Tuning a helical minibinder against a bacterial mRNA interferase

A tyrosine in a loop, set between a methionine and a proline, is the only large aromatic side chain at this site on the target, a bacterial mRNA interferase. Nearby are a helix bearing several glutamates and a short C-terminal tail. Nothing here rests on a binding measurement: structures and effects alike are predicted.

Target sequence: MTAVYLRRDVVDVILDPRVGSEQKGTRPCLIVQNDVGNQYAPTTIVVPFTDLKNVKKMYPTLVKVDAGEGGLALDSAALCAQIVTIDKSRIKKKRGTVSETTMEEIEEALKISLDLH

Starting binder, 92 residues: NLEEEIEKLFIEAGRRYLKKNGLPGPSSPLEIARVALRMVRRVRRELHREMERADARGDDEEHDALYEIFRLLNRVRQRLERRIRRLAAQAQ

The predicted pose of the binder on its target:
């Protein structure tokens, strides 16, 4: 009955903190939290996507993801420096799942962003 | 090709590191590859910090040059990860 969103899922998330901005503040995000947390916690951890056209300079914390992958409509960049914990009620639907190869690149970018070894 | 040559350099650095700092006896190819991967990741983190410094100076040419090196080392990292997966499978 309740959908379970898993690591590597691309989901629509309401990120706008303002009340009444539903649908207008919706952005595609990648779930990066472990799946035990995704199953049992009231929250999850996401990284937002942006349209690749909005990227002025490439950085080590950005990961390009082609249109079509994960259900993304546009060539996109995952913003791995913008790690956000959200209440699961802010997830509106799943678009798809990114490949394991893409997830490996995301993981490398997260390590760089957080200065992990 | 250049990526292969760079991979070989990191593998050799890993071999030397383990010879100097490891347990007695020969190091396995898997152990060596894992050290090489750690070294590549360290250099990639340093490149990120240098790109932040370039951006603070407004030096777009330096930023772009550092990013190209970062991309090259990402391909070297990918080669090492494939090597590690292959070596780990052979050990099973």
């Amino acid at each position: 009955m309740t959908a379970v969103y898993l690591r590597r899922d691309v989901v629509d998330v309401i990120l706008d903190p303002r009340v009444g901005s539903e649908q207008k503040g919706t952005r595609p995000c990648l779930i990066v939290q472990n799946d035990v947390g995704n199953q049992y916690a009231p929250t999850t951890i996401v990284v937002p996507f942006t349209d690749l056209k909005n990227v002025k300079k490439m950085y080590p914390t950005l990961v390009k993801v082609d249109a079509g992958e994960g259900g993304l409509a546009l060539d996109s960049a995952a913003l791995c420096a913008q790690i956000v914990t959200i209440d699961k009620s802010r997830i509106k639907k799943k678009r798809g799942t990114v490949s394991e190869t893409t997830m490996e690149e995301i993981e490398e970018a997260l390590k760089i962003s957080l200065d992990l070894h | 090709n250049l990526e292969e040559e760079i991979e070989k350099l990191f593998i050799e650095a890993g071999r030397r590191y383990l010879k100097k700092n490891g347990l007695p006896g020969p190091s396995s190819p898997l152990e060596i590859a894992r050290v090489a991967l750690r070294m590549v990741r360290r250099v990639r983190r340093e490149l990120h910090r240098e790109m932040e410094r370039a951006d603070a100076r407004g030096d777009d040419e330096e930023h772009d040059a550092l990013y190209e090196i970062f991309r090259l080392l990402n391909r070297v990292r990918q080669r090492l990860e494939r090597r590690i997966r292959r070596l780990a499978a052979q050990a099973q």

The binder meets the target with its second and third helices. Its His63, Tyr67 and Phe70 lie along the target's Lys57 to Pro60 loop, while its Arg41, Arg44 and Arg77 pair with the target's Glu108. Each mutant is made from the current lead, initially this design, and compared with it.

N74K, on the binder's third helix, is predicted to impair binding. Asn74 hydrogen-bonds to the target's Glu105, and the lysine instead packs against that glutamate and forms a salt bridge. Elsewhere, the binder's Arg45 gains a bridge to the target's Asp115, but its Arg44 loses the one to Glu108. These contacts do not clearly explain the result, though they show that an added charge pair is no guarantee of progress.

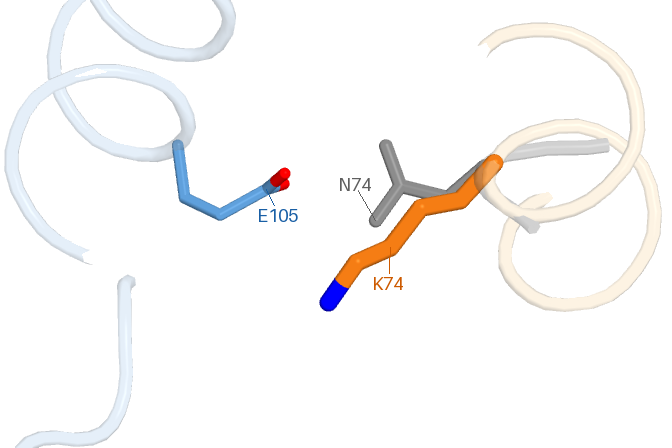
N74K beside the target's Glu105, with the old side chain in gray, the new one in orange and target residues in blue. Only one of the repeated predictions is pictured each time, with dashes for its possible hydrogen bonds; some don't hold up in repeat predictions, and the text doesn't count them.

R45V, on the second helix, is predicted to leave binding about the same. Arg45 hydrogen-bonds to and rests against the target's terminal His117, whereas the short valine only grazes Asp115. The histidine contact seems dispensable, but with no gain the current lead stays.

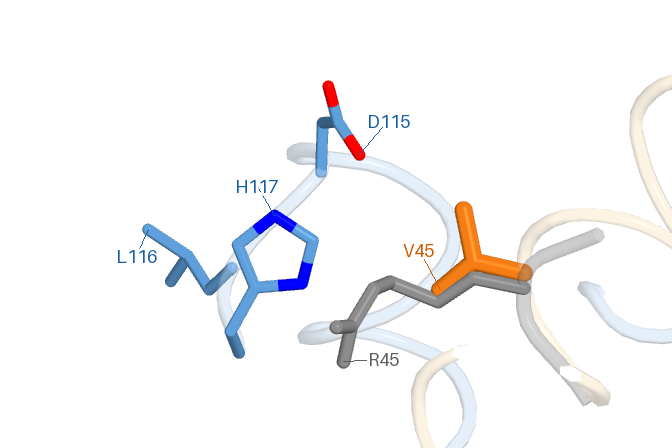
R45V with the target's Asp115, Leu116 and His117.

The R41A mutant is expected to be a weaker binder. Arg41, on the second helix, forms a salt bridge with the target's Glu108, although it also sits near the like-charged Lys111. The mutant cannot be placed on the target with confidence, so its contacts are unknown. Losing the bridge plausibly outweighs any relief from repulsion.

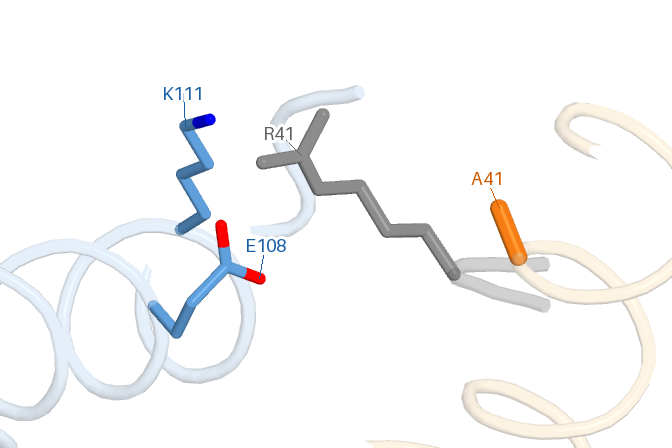
R41A with the target's Glu108 and Lys111.

With Y67R, binding is predicted to be severely impaired. Tyr67, on the third helix, lays its ring against the target's Met58 and Tyr59, and no reliable binding arrangement emerges with arginine. A flexible, charged side chain is probably a poor substitute for a flat ring on this largely nonpolar patch.

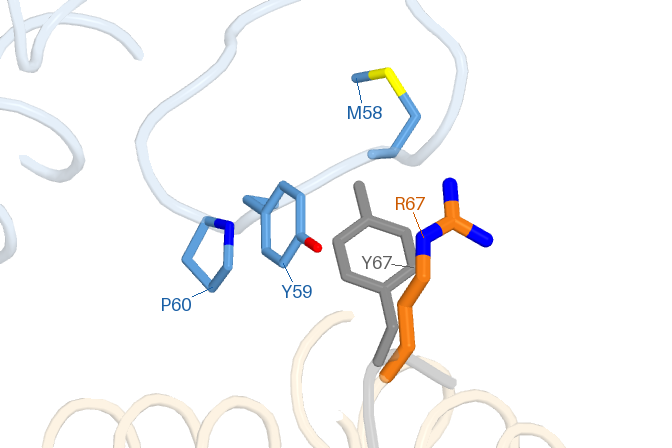
Y67R with the target's Met58, Tyr59 and Pro60.

R41E is predicted to impair binding. A glutamate might in principle pair with the target's Lys111, but it gives up the arginine's bridge and brings negative charge toward Glu108. The modelled complex becomes uncertain, as it does with alanine.

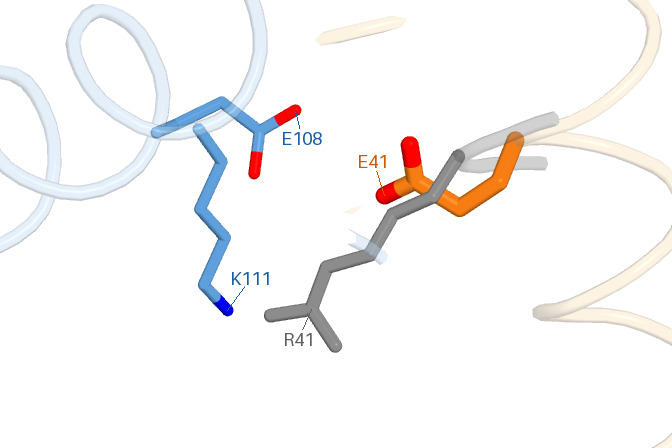
R41E with the target's Glu108 and Lys111.

R45E is expected to give a weaker binder. The arginine's contacts with the target's His117 give way to an ill-defined interface. Since valine is tolerated here, the likely trouble is the new negative charge near the target's Asp115, more than the missing arginine.

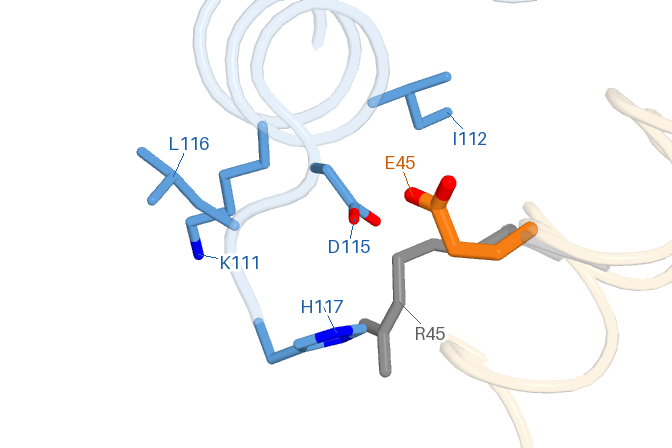
R45E with the target's Lys111, Ile112, Asp115, Leu116 and His117.

For E81D, on the third helix, the prediction is essentially unchanged binding. Glu81 lies near the like charges of the target's Glu104 and Glu108. The shorter aspartate clears Glu104 but remains close to Glu108, so the mismatch is only partly removed, and the change is not kept.

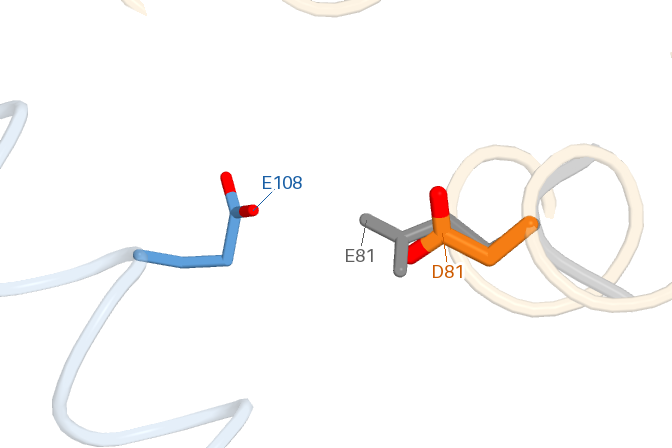
E81D with the target's Glu108.

Y67I and F70L together are expected to make a much weaker binder. In the current lead, Tyr67 covers the target's Met58 and Tyr59, and Phe70, a helical turn away, touches Pro60 and Ile112. The double mutant has no dependable modelled position. Both replacements are hydrophobic, which suggests that size and shape matter too, although the loss cannot be divided between them.

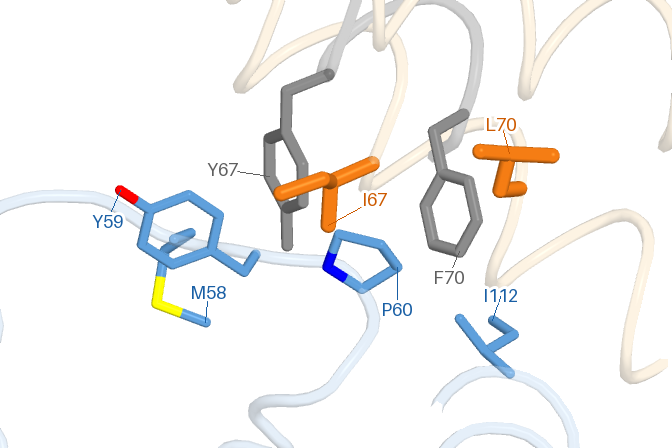
Y67I and F70L with the target's Met58, Tyr59, Pro60 and Ile112.

H63V is predicted to impair binding. His63, on the third helix, sits against the target's Lys57 and Tyr59 and hydrogen-bonds to the backbone of Met58. A valine side chain cannot make that bond and has less reach, which may be why the mutant's placement is in doubt.

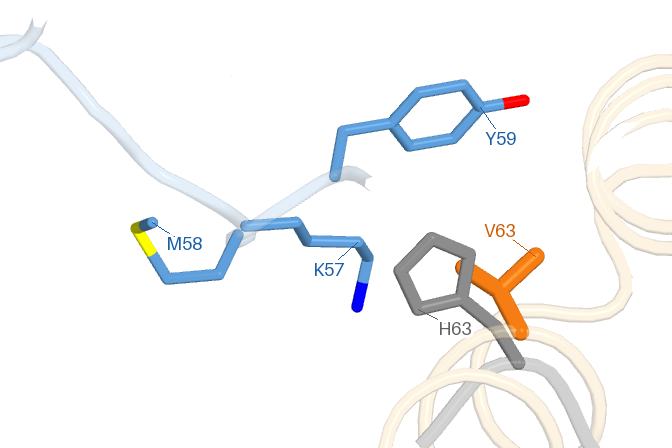
H63V with the target's Lys57, Met58 and Tyr59.

A weaker binder is expected from R41Q. Glutamine is long and polar but cannot reproduce the arginine's salt bridge to the target's Glu108, and its contacts cannot be assigned reliably. Small, acidic and neutral polar replacements all fare worse, pointing to a need for the arginine's positive charge and reach.

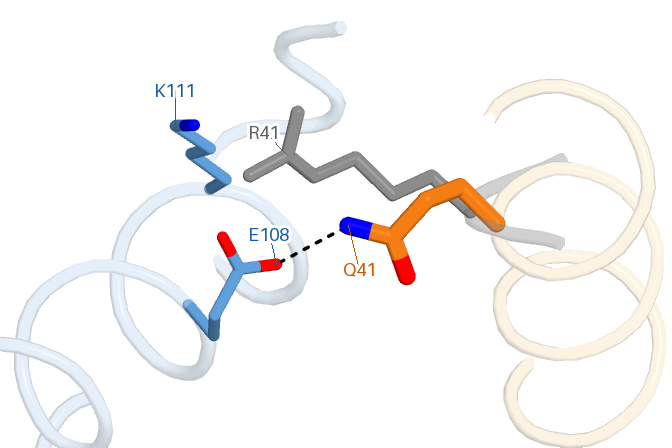
R41Q with the target's Glu108 and Lys111.

M51T, on the second helix, has little predicted effect on binding. Met51 leans on the target's Pro60, which the smaller threonine hardly reaches. Meanwhile the binder's Tyr67 gains contact with Pro60, and its Arg45 with Asp115, perhaps making up the difference. The current lead is retained.

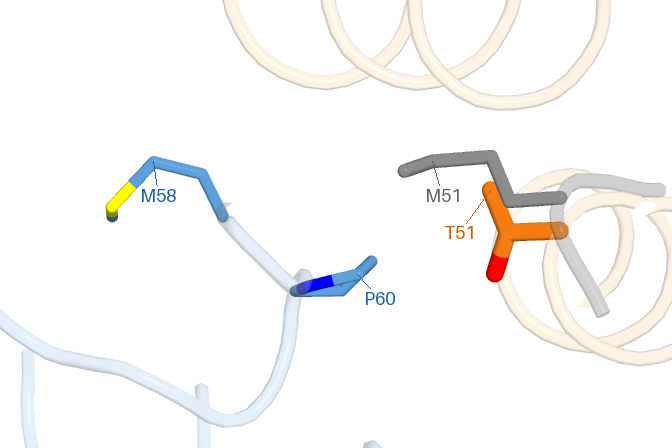
M51T with the target's Met58 and Pro60.

The H48Q mutant is expected to bind about as well as the current lead. His48, on the second helix, fits against the target's Pro60 and Ile112, and glutamine keeps only the Ile112 contact. A ring does not appear necessary here, but this change offers no advantage and is set aside.

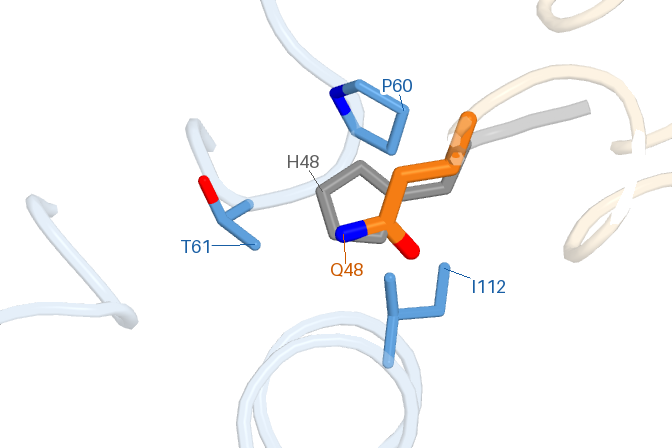
H48Q with the target's Pro60, Thr61 and Ile112.

Combining R41E with F70V is predicted to impair binding greatly. The changes remove the arginine that pairs with the target's Glu108 and the ring that covers Pro60 and Ile112, and no trustworthy complex results. The predicted loss exceeds that of R41E alone, suggesting that valine is too small to stand in for Phe70, at least in this combination.

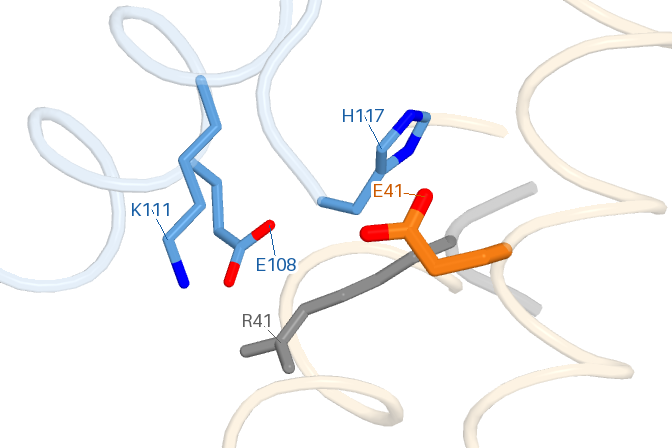
The R41E change of the double mutant, with the target's Glu108, Lys111 and His117.

H48N together with R53A is predicted to improve binding. The compact asparagine keeps the histidine's contacts with the target's Pro60 and Ile112, while position 53, also on the second helix, has no lasting target contact before or after. The binder's Arg45 gains a salt bridge to Asp115. That may help, but the contacts explain little, and neither change can be credited alone. Both are carried forward in the new lead.

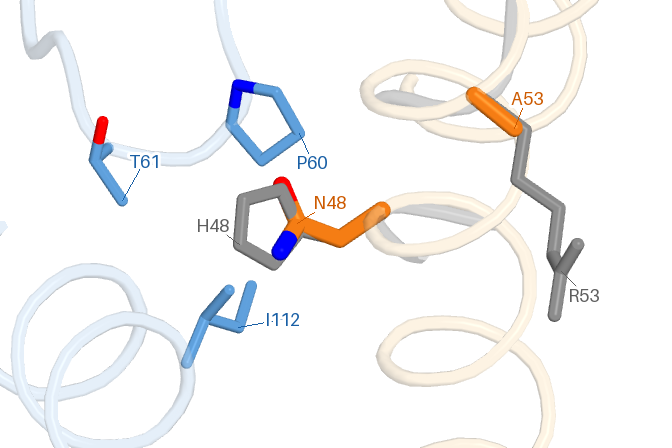
The H48N and R53A mutant near the target's Pro60, Thr61 and Ile112.

Adding M51I is expected to yield a stronger binder. Where methionine touches only the target's Pro60, isoleucine packs against Tyr59 as well, and the binder's Tyr67 extends its contact to Pro60. Threonine, tried in the earlier lead, is also branched and draws the same response from Tyr67, so isoleucine's greater nonpolar bulk is the likelier source of the gain. This mutant becomes the current lead.

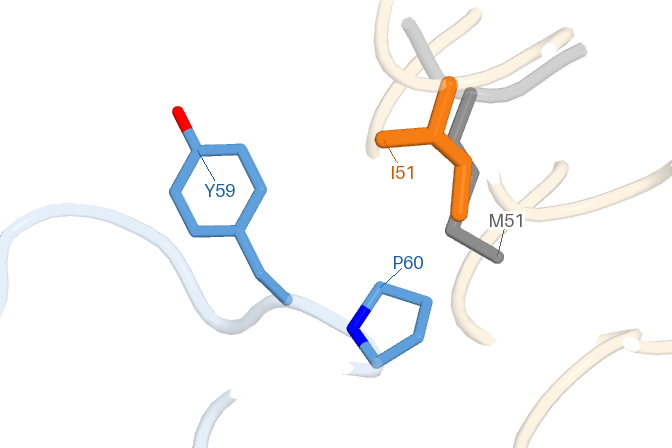
M51I with the target's Tyr59 and Pro60.

The pair R41L and R77T is expected to produce a far weaker binder. Arg41 bridges to the target's Glu108, and Arg77, on the third helix, bridges to both Glu105 and Glu108. Without them the model finds no convincing fit. Stripping positive charge from this acidic helix is the probable cause, though the share due to Arg77 is not isolated.

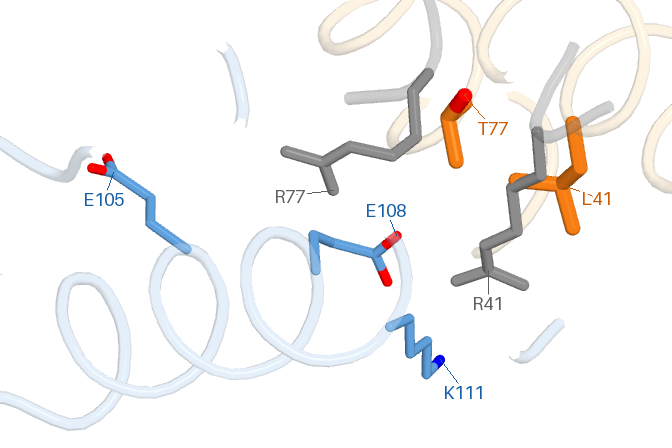
R41L and R77T with the target's Glu105, Glu108 and Lys111.

R44M, on the second helix, is predicted to improve binding. Methionine trades the arginine's salt bridge with the target's Glu108 for packing against the same residue. Relative to the current lead, the binder's Arg41 also packs onto Glu108, its Arg85 gains a bridge to Glu104, and its Glu81 is no longer close to Glu104. With Arg41 and Arg77 already pairing with Glu108, an uncharged chain may suit this spot better than another crowded positive charge. The change is kept.

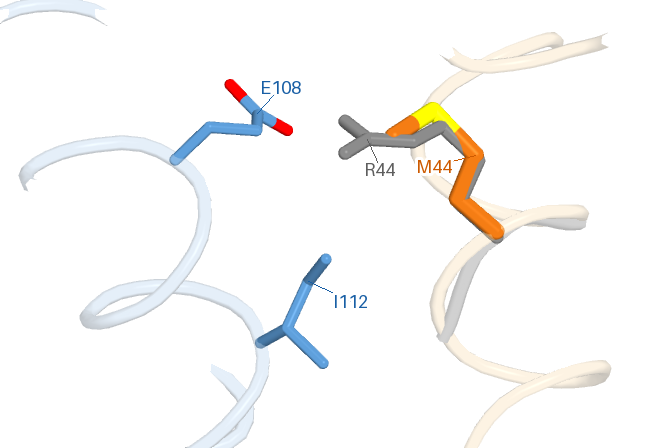
R44M with the target's Glu108 and Ile112.

The best design overall carries R44M, H48N, M51I and R53A. It has a confidently modelled interface and is expected to be a much stronger binder than the starting design.

Final sequence: NLEEEIEKLFIEAGRRYLKKNGLPGPSSPLEIARVALRMVRRVMRELNREIEAADARGDDEEHDALYEIFRLLNRVRQRLERRIRRLAAQAQ

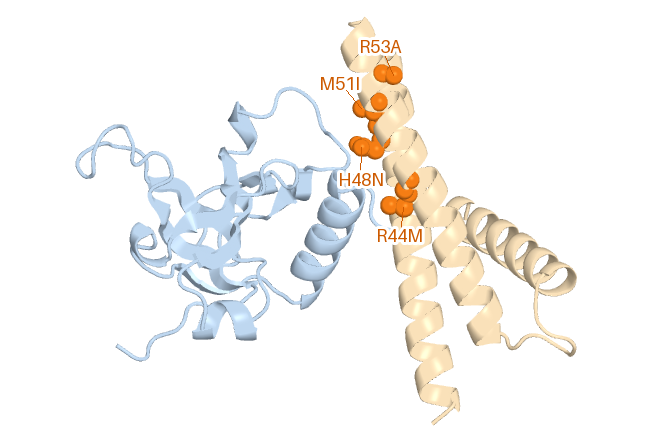
The final complex, with the target in pale blue, the binder in pale orange and the side chains that differ from the start as orange spheres.

Against the target's loop and nearby Ile112, the predictions favor close, shape-matched packing: aromatic rings at binder positions 67 and 70, a histidine at 63 that can hydrogen-bond to the backbone, and isoleucine at 51. A compact asparagine suits position 48, with the caveat that it is only seen alongside Ala53. The binder's Asp55 and Asp60 pair with the target's Lys57 throughout the retained start and final designs, but their importance is untested.

Against the acidic helix, the predictions favor arginine at 41 and probably at 77, methionine at 44, and neutral asparagine over lysine at 74. They argue against shrinking or charging the aromatic positions, replacing His63 with valine, removing the positive charge at 41, or placing an acid at 45, near the target's Asp115.